Notes on a Nanobody Interface with a VOC Domain-Containing Protein

The residue that stands out at this site is a tyrosine: one aromatic ring on a helix otherwise lined with charged side chains, acidic and basic. It belongs to a bacterial VOC domain-containing protein, and the binder is a nanobody. Structures and binding effects alike were computed, and nothing here was measured.

Target sequence: MYLESWQKNYRFMGECHVIGLRHTGIYVKNLEEMIYFYRELFDLKVVVRQQEKGVYTDTIFNERNVDIQVCKLEFKNRTMIELIQFAHTDALPDWSEKIYRCGKMHIAVTVDSAMEIYHKLKERNCVVLSEPCDSPDGKARVFFARDPEGNYLELVEEL
Starting binder sequence: QVQLQESGGGLVQAGGSLRLSCAASGRTSSIFYVGWFRQAPGKEREFVAAIDWRHGRTYDADSVKGRFAISRDNAKNTVYLQMNSLKPEDTAVYYCAAQVDVGETDDPSDYNYWGQGTQVTVSS

Computed backbone of the complex, before any changes:
């Protein structure tokens, strides 16, 4: 019993385990607008708001004078999106990038009604790639959209 | 850089109604939410209702659900709190508040600008 416990603890000295997906980070130009968008669209809870700067932050980004505003938004199942705004960038969202470009990512969320979210996105003048469509096997109703800064979202209603 | 001015408070009999107004001025385009909070003597400030400034979605505290309704007049930069079926327990100073740094709609610490308050007194 105790030997196994001690071996378990020391076993990690040459071994590494992945525990889980912690959150998905999205870099944003306008933090308050993007918090508002995600909070209202998906009924997310704002659980962290903080500024991060200093030697530690510079080190982990491998950059000088990093100054970020961070917001963590929590889904009902406790998974999170993290919105990160860099204080002194003039970078703009790239709307020309297509969903199929290598290295492009999207976030998929399960929703109660794809049609309701579709209408909410249209009301917010967001780009939607199609109306919600049923999969050939009939198990999902799906569409893709872009958030206000052009990041891709996949909306999935399970049927 | 947002100013808020409440009006419409006063004395009313139990079972009666009042409508509070909150007029916003200044940089009103920066507002995301407007909320109503109330504070009775000796008690902490309590969430009453909030409205999404841009899209009109409303949030109500359980204690007032079905009796109070928050609304916005888009043309007048004004938020209203319609209070019906008033009870003596509703007696308080009512505060309007605006949120420009987005947080939770029912948390007073997440609101950046506050009005001066208007007294509502409900007599039995």
């Amino acid at each position: 019993m105790y030997l196994e416990s001690w071996q378990k603890n020391y076993r990690f000295m040459g071994e590494c385990h992945v525990i889980g997906l912690r959150h998905t980070g999205i870099y944003v130009k306008n933090l308050e607008e993007m918090i508002y968008f995600y909070r209202e669209l998906f009924d997310l809870k704002v659980v962290v708001r903080q500024q991060e700067k200093g030697v530690y932050t510079d080190t982990i980004f491998n950059e000088r004078n990093v100054d970020i505003q961070v917001c963590k938004l929590e889904f009902k199942n406790r998974t999170m999106i993290e919105l990160i705004q860099f204080a002194h960038t003039d970078a703009l969202p790239d709307w020309s990038e297509k969903i199929y470009r290598c290295g492009k990512m999207h976030i998929a969320v399960t929703v109660d009604s794809a049609m309701e979210i579709y209408h909410k996105l249209k009301e917010r003048n967001c780009v939607v790639l199609s109306e919600p469509c049923d999969s050939p096997d009939g198990k999902a109703r799906v569409f893709f959209a872009r958030d206000p800064e052009g990041n891709y979202l996949e909306l999935v209603e399970e049927l | 850089q947002v100013q808020l001015q409440e009006s419409g408070g006063g004395l009313v009999q139990a079972g009666g109604s009042l409508r509070l107004s909150c007029a916003a001025s200044g940089r009103t385009s920066s507002i995301f939410y407007v909320g109503w909070f109330r504070q009775a003597p000796g008690k902490e400030r309590e969430f009453v209702a909030a409205i999404d400034w841009r899209h009109g979605r409303t949030y109500d505290a359980d204690s007032v659900k079905g009796r109070f309704a928050i609304s916005r007049d888009n043309a007048k930069n004004t938020v209203y709190l319609q209070m019906n079926s008033l009870k003596p327990e509703d007696t308080a100073v009512y505060y309007c508040a605006a949120q420009v740094d987005v947080g939770e709609t029912d948390d007073p610490s997440d609101y950046n600008y506050w009005g001066q308050g208007t007294q509502v007194t409900v007599s039995s």

Residues are numbered sequentially along each chain, not by an antibody scheme. The tyrosine is target Tyr36. Its helix also offers Glu32, Glu33, Ile35, Arg39 and Glu40, and a neighbouring strand adds Lys45, Val46 and Arg49. In the starting model, binder Phe32 and Tyr33 (CDR1) and Asp52, Arg54 and His55 (CDR2) all contacted Tyr36. Arg54 and Arg57 formed salt bridges with target acids, while Glu104 (CDR3) formed one with target Arg39. Each candidate below was built from the working design, meaning the best predicted so far, and replaced it only if predicted to be better.

Candidate 1. With D101H and G103S introduced, the predicted affinity of the binder for the target rose, and both mutations were carried forward. These CDR3 positions face the target's acidic helix and its Arg39. Asp101 had packed on target Glu32 with like charges close together; His101 kept the packing without the negative charge. Ser103 kept the hydrogen bond that Gly103 had made from its backbone to Arg39. Relief of the repulsion at Glu32 probably helped, though the two mutations were not tested apart.

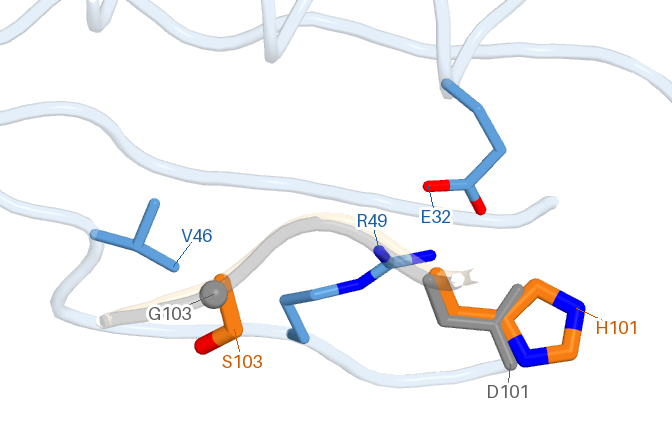
Close-up of D101H and G103S with target Glu32, Val46 and Arg49; the old side chains are gray, the new ones orange and the target's residues blue. Only one of the repeated predictions is pictured each time, with dashes for its possible hydrogen bonds; only those that persist from model to model count as bonds in the text.

Candidate 2. Mutations: Y33K with E104D. Predicted binding call: much weaker relative to the working design, which stayed as it was. Tyr33 in CDR1 had packed on target Tyr36 and Glu40 and hydrogen-bonded to Arg39 and Glu40. Glu104 had paired with Arg39, packed on Lys45 and Val46, and hydrogen-bonded to the backbone of Val46. The model gave no reliable placement for the variant, so its new contacts cannot be read. Lysine has no aromatic ring to set against Tyr36, which may be part of the cost.

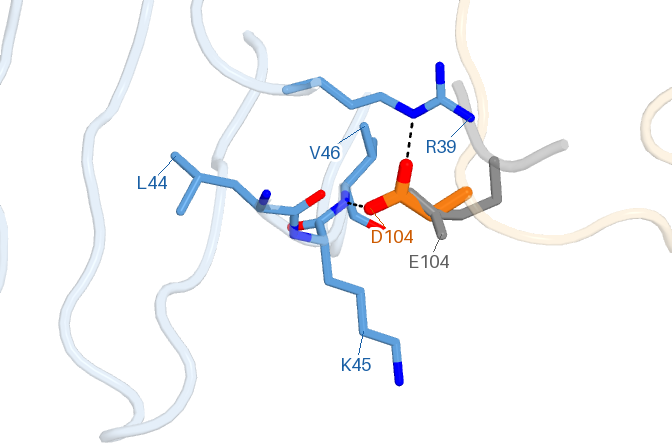
Close-up of E104D with target Arg39, Leu44, Lys45 and Val46.

Candidate 3. According to the prediction, V100R and V102H together made the binder much worse at holding the target, and neither was kept. Val100 had only grazed target Glu32, and Arg100 found no lasting contact. His102 kept the backbone hydrogen bonds to Glu32 and Arg49 and the packing on Ile35 and Tyr36, and its side chain added hydrogen bonds to Glu32. Elsewhere, however, binder Phe32 lost its packing on Glu33 and Tyr36, and Tyr33 lost its packing on Tyr36. That lost aromatic contact probably outweighed the new polar bonds.

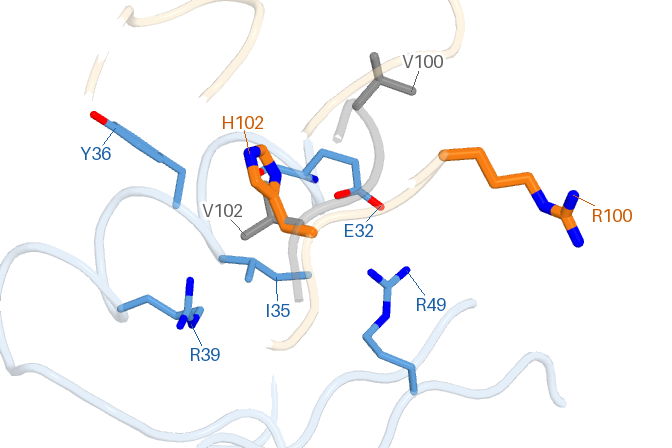
Close-up of V102H and V100R with target Glu32, Ile35, Tyr36, Arg39 and Arg49.

Candidate 4. The variant with D52V and T105V was built from the working design. Toward the target, it was predicted to be much the weaker binder, so the working design stood. Asp52 in CDR2 had hydrogen-bonded to target Tyr36 and packed on it, despite a like charge close by at Glu40. Val52 kept only the packing. Thr105 had lightly touched Arg39; Val105 had no stable contact. Binder Tyr33 also lost its hydrogen bonds to Arg39 and Glu40. Valine's side chain cannot hydrogen-bond, which likely explains the loss at Tyr36.

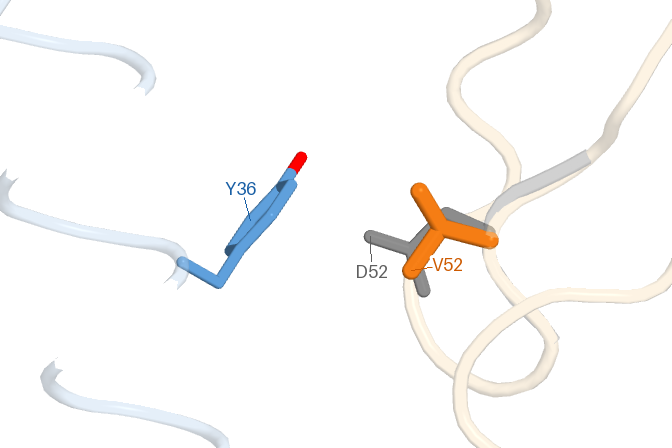
Close-up of D52V with target Tyr36, the old binder laid onto the new pose.

Candidate 5. The predicted outcome for Y33S with D52K, with the working design as the point of comparison, was a heavy loss, and both were dropped. Before the change, Tyr33 and Asp52 both packed on target Tyr36 and hydrogen-bonded within the helix. Afterwards the pose was too uncertain to show what replaced them. On charge alone, Lys52 might have been expected to suit nearby Glu40, yet the pair failed in the prediction. Serine's lack of a ring is one plausible reason.

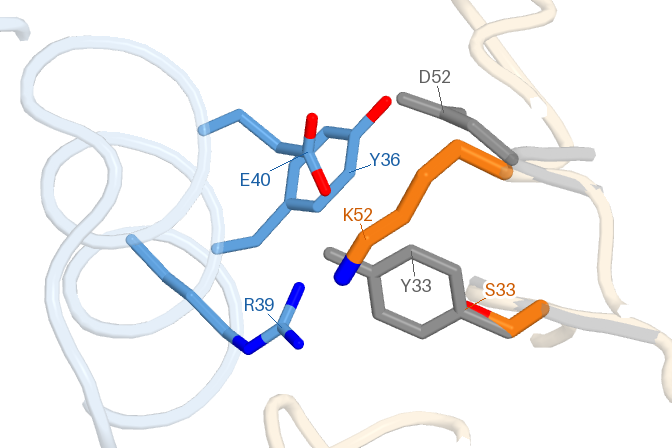
Close-up of Y33S and D52K with target Tyr36, Arg39 and Glu40, the variant laid onto the earlier design's pose.

Candidate 6. With R57Y and S103E introduced, the predicted affinity of the binder for the target fell sharply, and the working design was unchanged. Arg57 in CDR2 had formed salt bridges with target Glu40 and Asp43, and Ser103 had used its backbone to hydrogen-bond to Arg39. The new complex was not modelled with confidence. Tyrosine carries no positive charge to offer those acids, which probably counted against it; the share due to Glu103 is unknown.

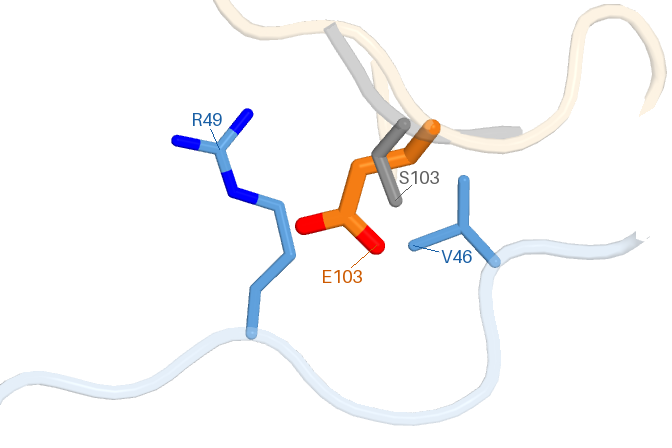
Close-up of S103E with target Val46 and Arg49.

Candidate 7. Mutations: Y33E with R57T. Predicted binding call: far weaker relative to the working design, which was retained. Tyr33 had served target Tyr36, Arg39 and Glu40, while Arg57 had paired with Glu40 and Asp43. No dependable pose emerged for the replacements. Near Glu40 the pair added a negative charge and removed a positive one, a likely source of repulsion.

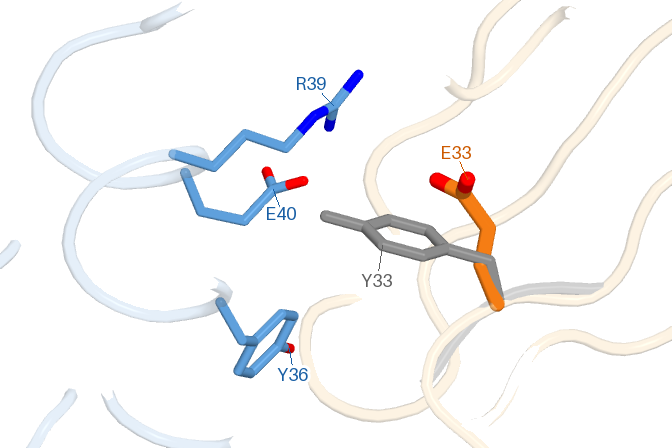
Close-up of Y33E with target Tyr36, Arg39 and Glu40, the variant laid onto the earlier design's pose.

Candidate 8. According to the prediction, R57K and H101S together made the binder no better or worse at holding the target, so the working design was not replaced. Lys57 made only slight contact with target Glu40 and Asp43, where Arg57 had formed salt bridges. Ser101 lightly touched Glu32 and Arg49, where His101 had packed on Glu32. Lysine keeps the positive charge and serine adds no negative one, which may be why the weaker contacts cost so little.

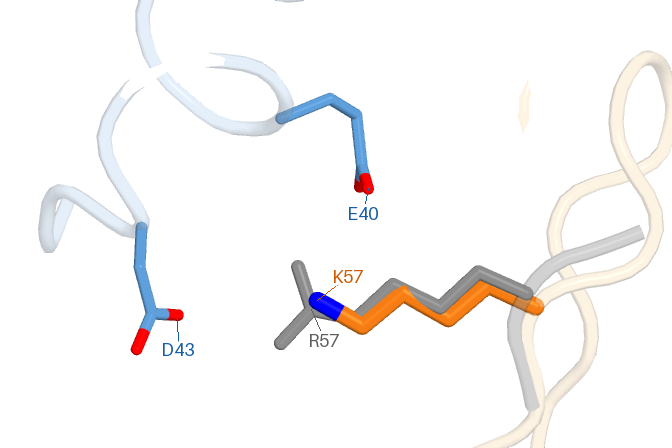
Close-up of R57K with target Glu40 and Asp43.

Candidate 9. The variant with Y33L and S103D was built from the working design. Toward the target, it was predicted to be by far the weaker binder, and it was set aside. Tyr33 had combined packing on target Tyr36 and Glu40 with hydrogen bonds to Arg39 and Glu40. The model could not settle on a pose for the variant. Leucine is greasy, but it has neither an aromatic ring nor a polar group, so it probably cannot do both of tyrosine's jobs. Asp103 may also have contributed.

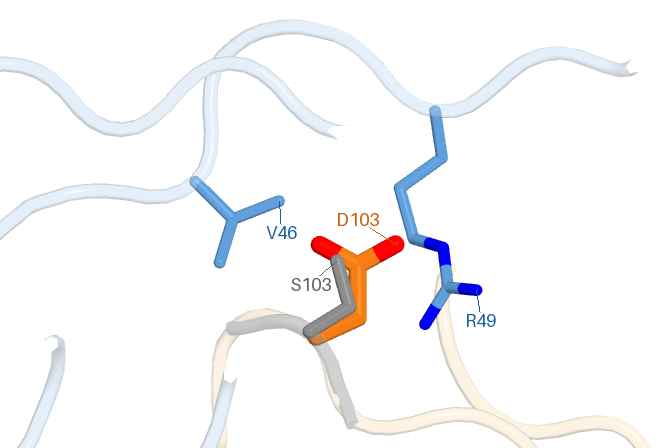
Close-up of S103D with target Val46 and Arg49.

Candidate 10. The predicted outcome for V100L with E104S, with the working design as the point of comparison, was a loss, and the working design remained. Leu100 grazed target Glu32 much as Val100 had. The visible change was at 104, where glutamate's salt bridge with Arg39, its packing on Lys45 and Val46 and its hydrogen bond to the backbone of Val46 gave way to light touches on Arg39 and Val46. Serine is short and uncharged, so it likely cannot replace that anchor.

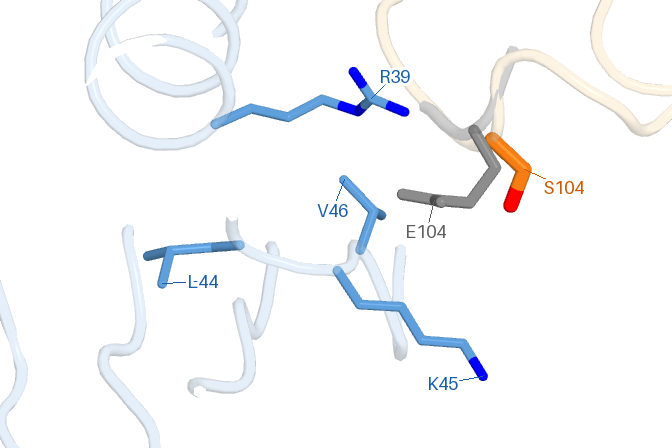
Close-up of E104S with target Arg39, Leu44, Lys45 and Val46.

Candidate 11. With S103L and E104D introduced, the predicted affinity of the binder for the target dropped steeply, and neither mutation was adopted. Leu103 kept the backbone hydrogen bond to target Arg39 and added packing on Arg49. Asp104 only skimmed Arg39 and Val46, without the salt bridge that Glu104 had made. Aspartate has the same charge as glutamate but a shorter side chain, so reach probably matters here as well as charge.

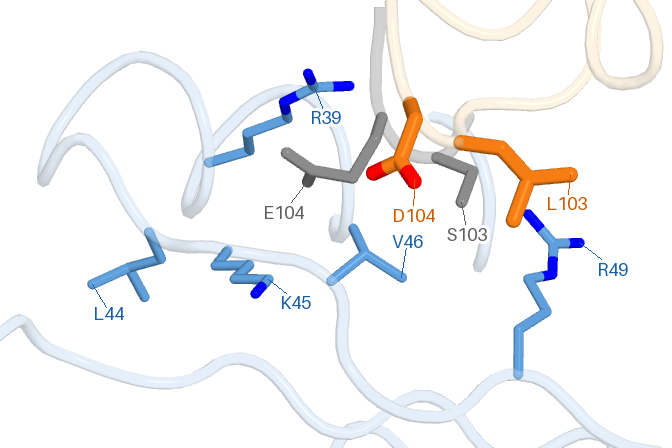
Close-up of E104D and S103L with target Arg39, Leu44, Lys45, Val46 and Arg49.

Candidate 12. Mutations: V100T with E104L. Predicted binding call: greatly weakened relative to the working design, which carried on. Val100 had been a marginal contact at target Glu32, whereas Glu104 had held Arg39, Lys45 and Val46. The variant's pose was unreliable, so its contacts are unknown. Leucine has no charge with which to pair with Arg39, a likely part of the problem.

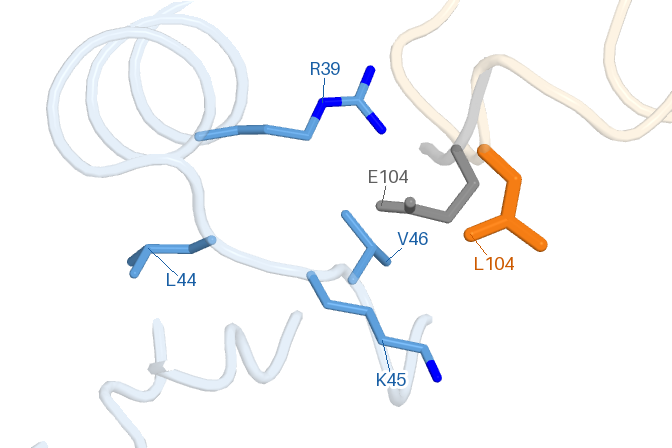
Close-up of E104L with target Arg39, Leu44, Lys45 and Val46.

Candidate 13. According to the prediction, Y33S and S103G together made the binder much worse at holding the target, and the working design kept its place. Ser33 made only light contact with target Arg39. Gly103, the starting residue, still hydrogen-bonded to Arg39 through its backbone. Binder Val102 gained packing on Arg39, but the salt bridges from Arg57 to Asp43 and from Glu104 to Arg39 disappeared. Serine is too small to replace tyrosine's packing, which probably accounts for some of the damage.

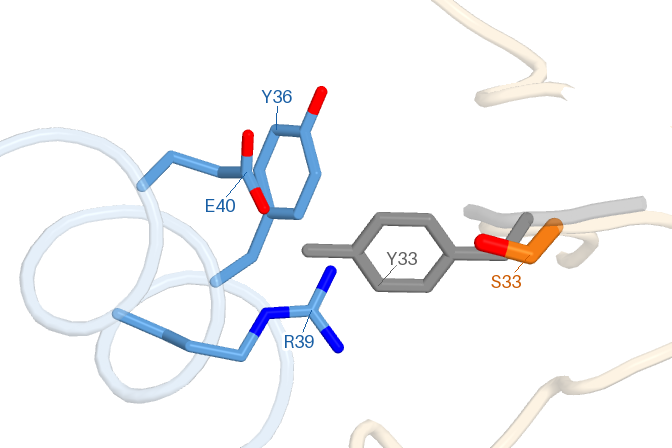
Close-up of Y33S with target Tyr36, Arg39 and Glu40.

Candidate 14. The variant with F32Y and Y59D was built from the working design. Toward the target, it was predicted to be the stronger binder, and it became the new working design. Tyr32 kept phenylalanine's packing on target Glu32, Glu33 and Tyr36 and gained a hydrogen bond to Glu33. Asp59 lost the hydrogen bond Tyr59 had made to Glu40 and had no lasting contact. Binder Arg57 lost its salt bridge with Asp43 and now sat near the like charge of Arg39. Tyrosine's added polar group is the likeliest source of the gain, though the pair was not separated.

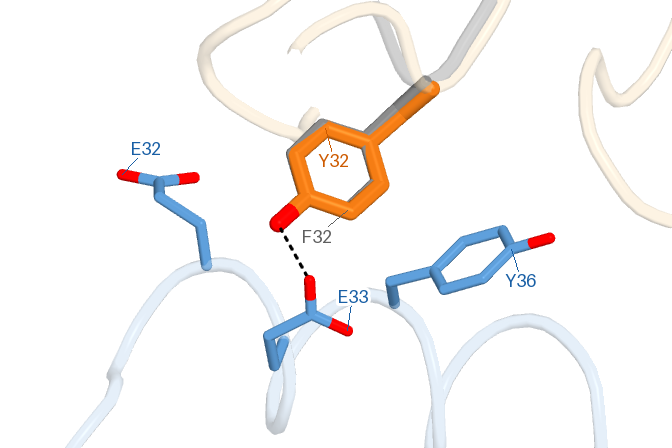
Close-up of F32Y with target Glu32, Glu33 and Tyr36.

Candidate 15. The predicted outcome for S103E with T105P, with the working design as the point of comparison, was a severe loss, and both were rejected. Glu103 kept the backbone hydrogen bond to target Arg39 and also packed on Arg49. Pro105 packed on Arg39, which Thr105 had merely brushed. The one visible loss was binder Tyr33's hydrogen bond to Arg39. That seems a small change for so large a drop, and the contacts do not fully explain it.

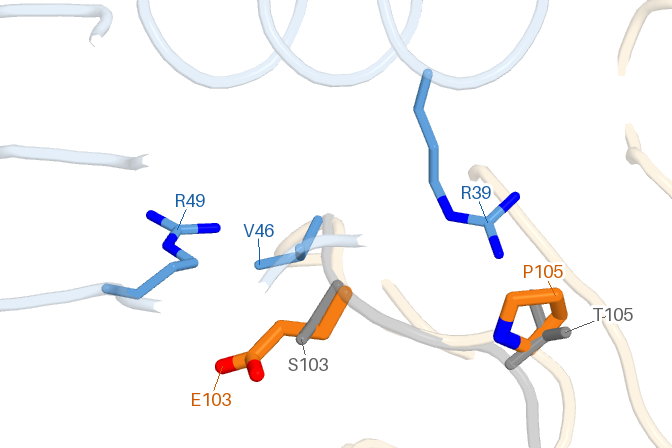
Close-up of S103E and T105P with target Arg39, Val46 and Arg49.

Candidate 16. With Y33D and V102H introduced, the predicted affinity of the binder for the target fell a long way, and the working design was left alone. Tyr33 had packed on target Tyr36 and Glu40. Val102 had packed on Ile35 and Tyr36, with backbone hydrogen bonds to Glu32 and Arg49. The model offered no trustworthy pose for the pair. Asp33 would bring a negative charge toward Glu40 and has no ring for Tyr36, so a poor fit is plausible.

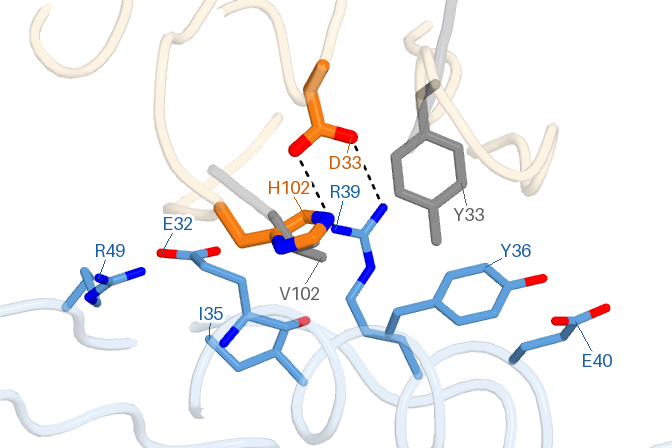
Close-up of V102H and Y33D with target Glu32, Ile35, Tyr36, Arg39, Glu40 and Arg49.

Candidate 17. Mutations: R54K with S103I. Predicted binding call: much weaker relative to the working design, which was kept. Lys54 preserved both the salt bridge with target Glu33 and the packing on Tyr36. Ile103 preserved the backbone hydrogen bond to Arg39 and added packing on Val46 and Arg49. Nothing in these contacts accounts for the drop, and it is safer to leave it unexplained.

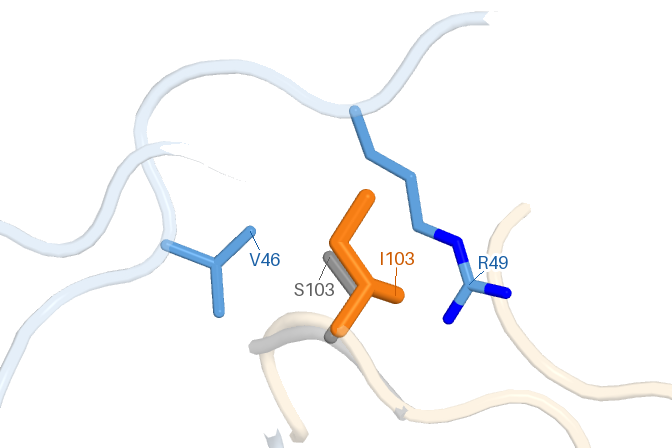
Close-up of S103I with target Val46 and Arg49.

Candidate 18. According to the prediction, V102T and E104Q together made the binder far worse at holding the target, and neither was taken up. Thr102 kept valine's backbone hydrogen bonds and its packing on target Ile35 and Tyr36, and its side chain added hydrogen bonds to Glu32. Gln104 kept the packing on Lys45 and the hydrogen bond to the backbone of Val46, but not the salt bridge with Arg39. Glutamine is neutral, so the lost charge pairing is the likelier culprit.

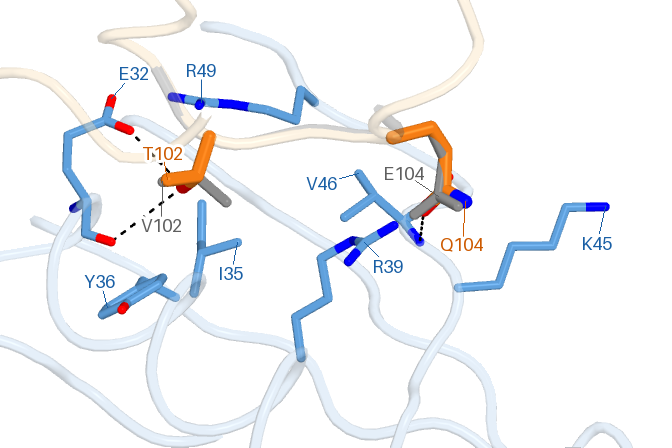
Close-up of V102T and E104Q with target Glu32, Ile35, Tyr36, Arg39, Lys45, Val46 and Arg49.

The best design overall was therefore the one from Candidate 14, which carries F32Y, Y59D, D101H and G103S. It was predicted to bind better than the start, with a confidently modelled interface.

Final binder sequence: QVQLQESGGGLVQAGGSLRLSCAASGRTSSIYYVGWFRQAPGKEREFVAAIDWRHGRTDDADSVKGRFAISRDNAKNTVYLQMNSLKPEDTAVYYCAAQVHVSETDDPSDYNYWGQGTQVTVSS

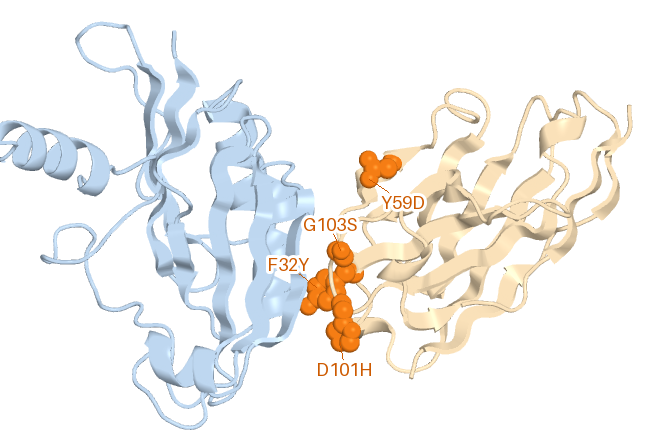
The whole final complex, with the target in pale blue, the binder in pale orange and the side chains that differ from the start as orange spheres.

What does this target want from a binder? The predictions favor an aromatic, hydrogen-bonding side chain at binder position 33, facing target Tyr36, Arg39 and Glu40: lysine, serine, glutamate, leucine and aspartate all came with large losses there, though always beside a second mutation. They favor glutamate at 104, long enough and negative enough to pair with Arg39; aspartate, serine, leucine and glutamine all accompanied losses. Position 57 appears to need a positive charge near Glu40, since lysine was tolerated while tyrosine and threonine appeared only in losing pairs.

Tyrosine at 32 and an uncharged residue at 101 look suited to the acidic stretch at Glu32 and Glu33. Aspartate at 52 and valine at 102 are best kept, as the replacements tried did poorly in company. At 103, serine is favored; larger or acidic side chains went with large losses even when the backbone hydrogen bond survived, for reasons the contacts do not show. Above all, the predictions advise against placing new negative charge near Glu32 or Glu40, and against trading the established anchors for extra contacts elsewhere.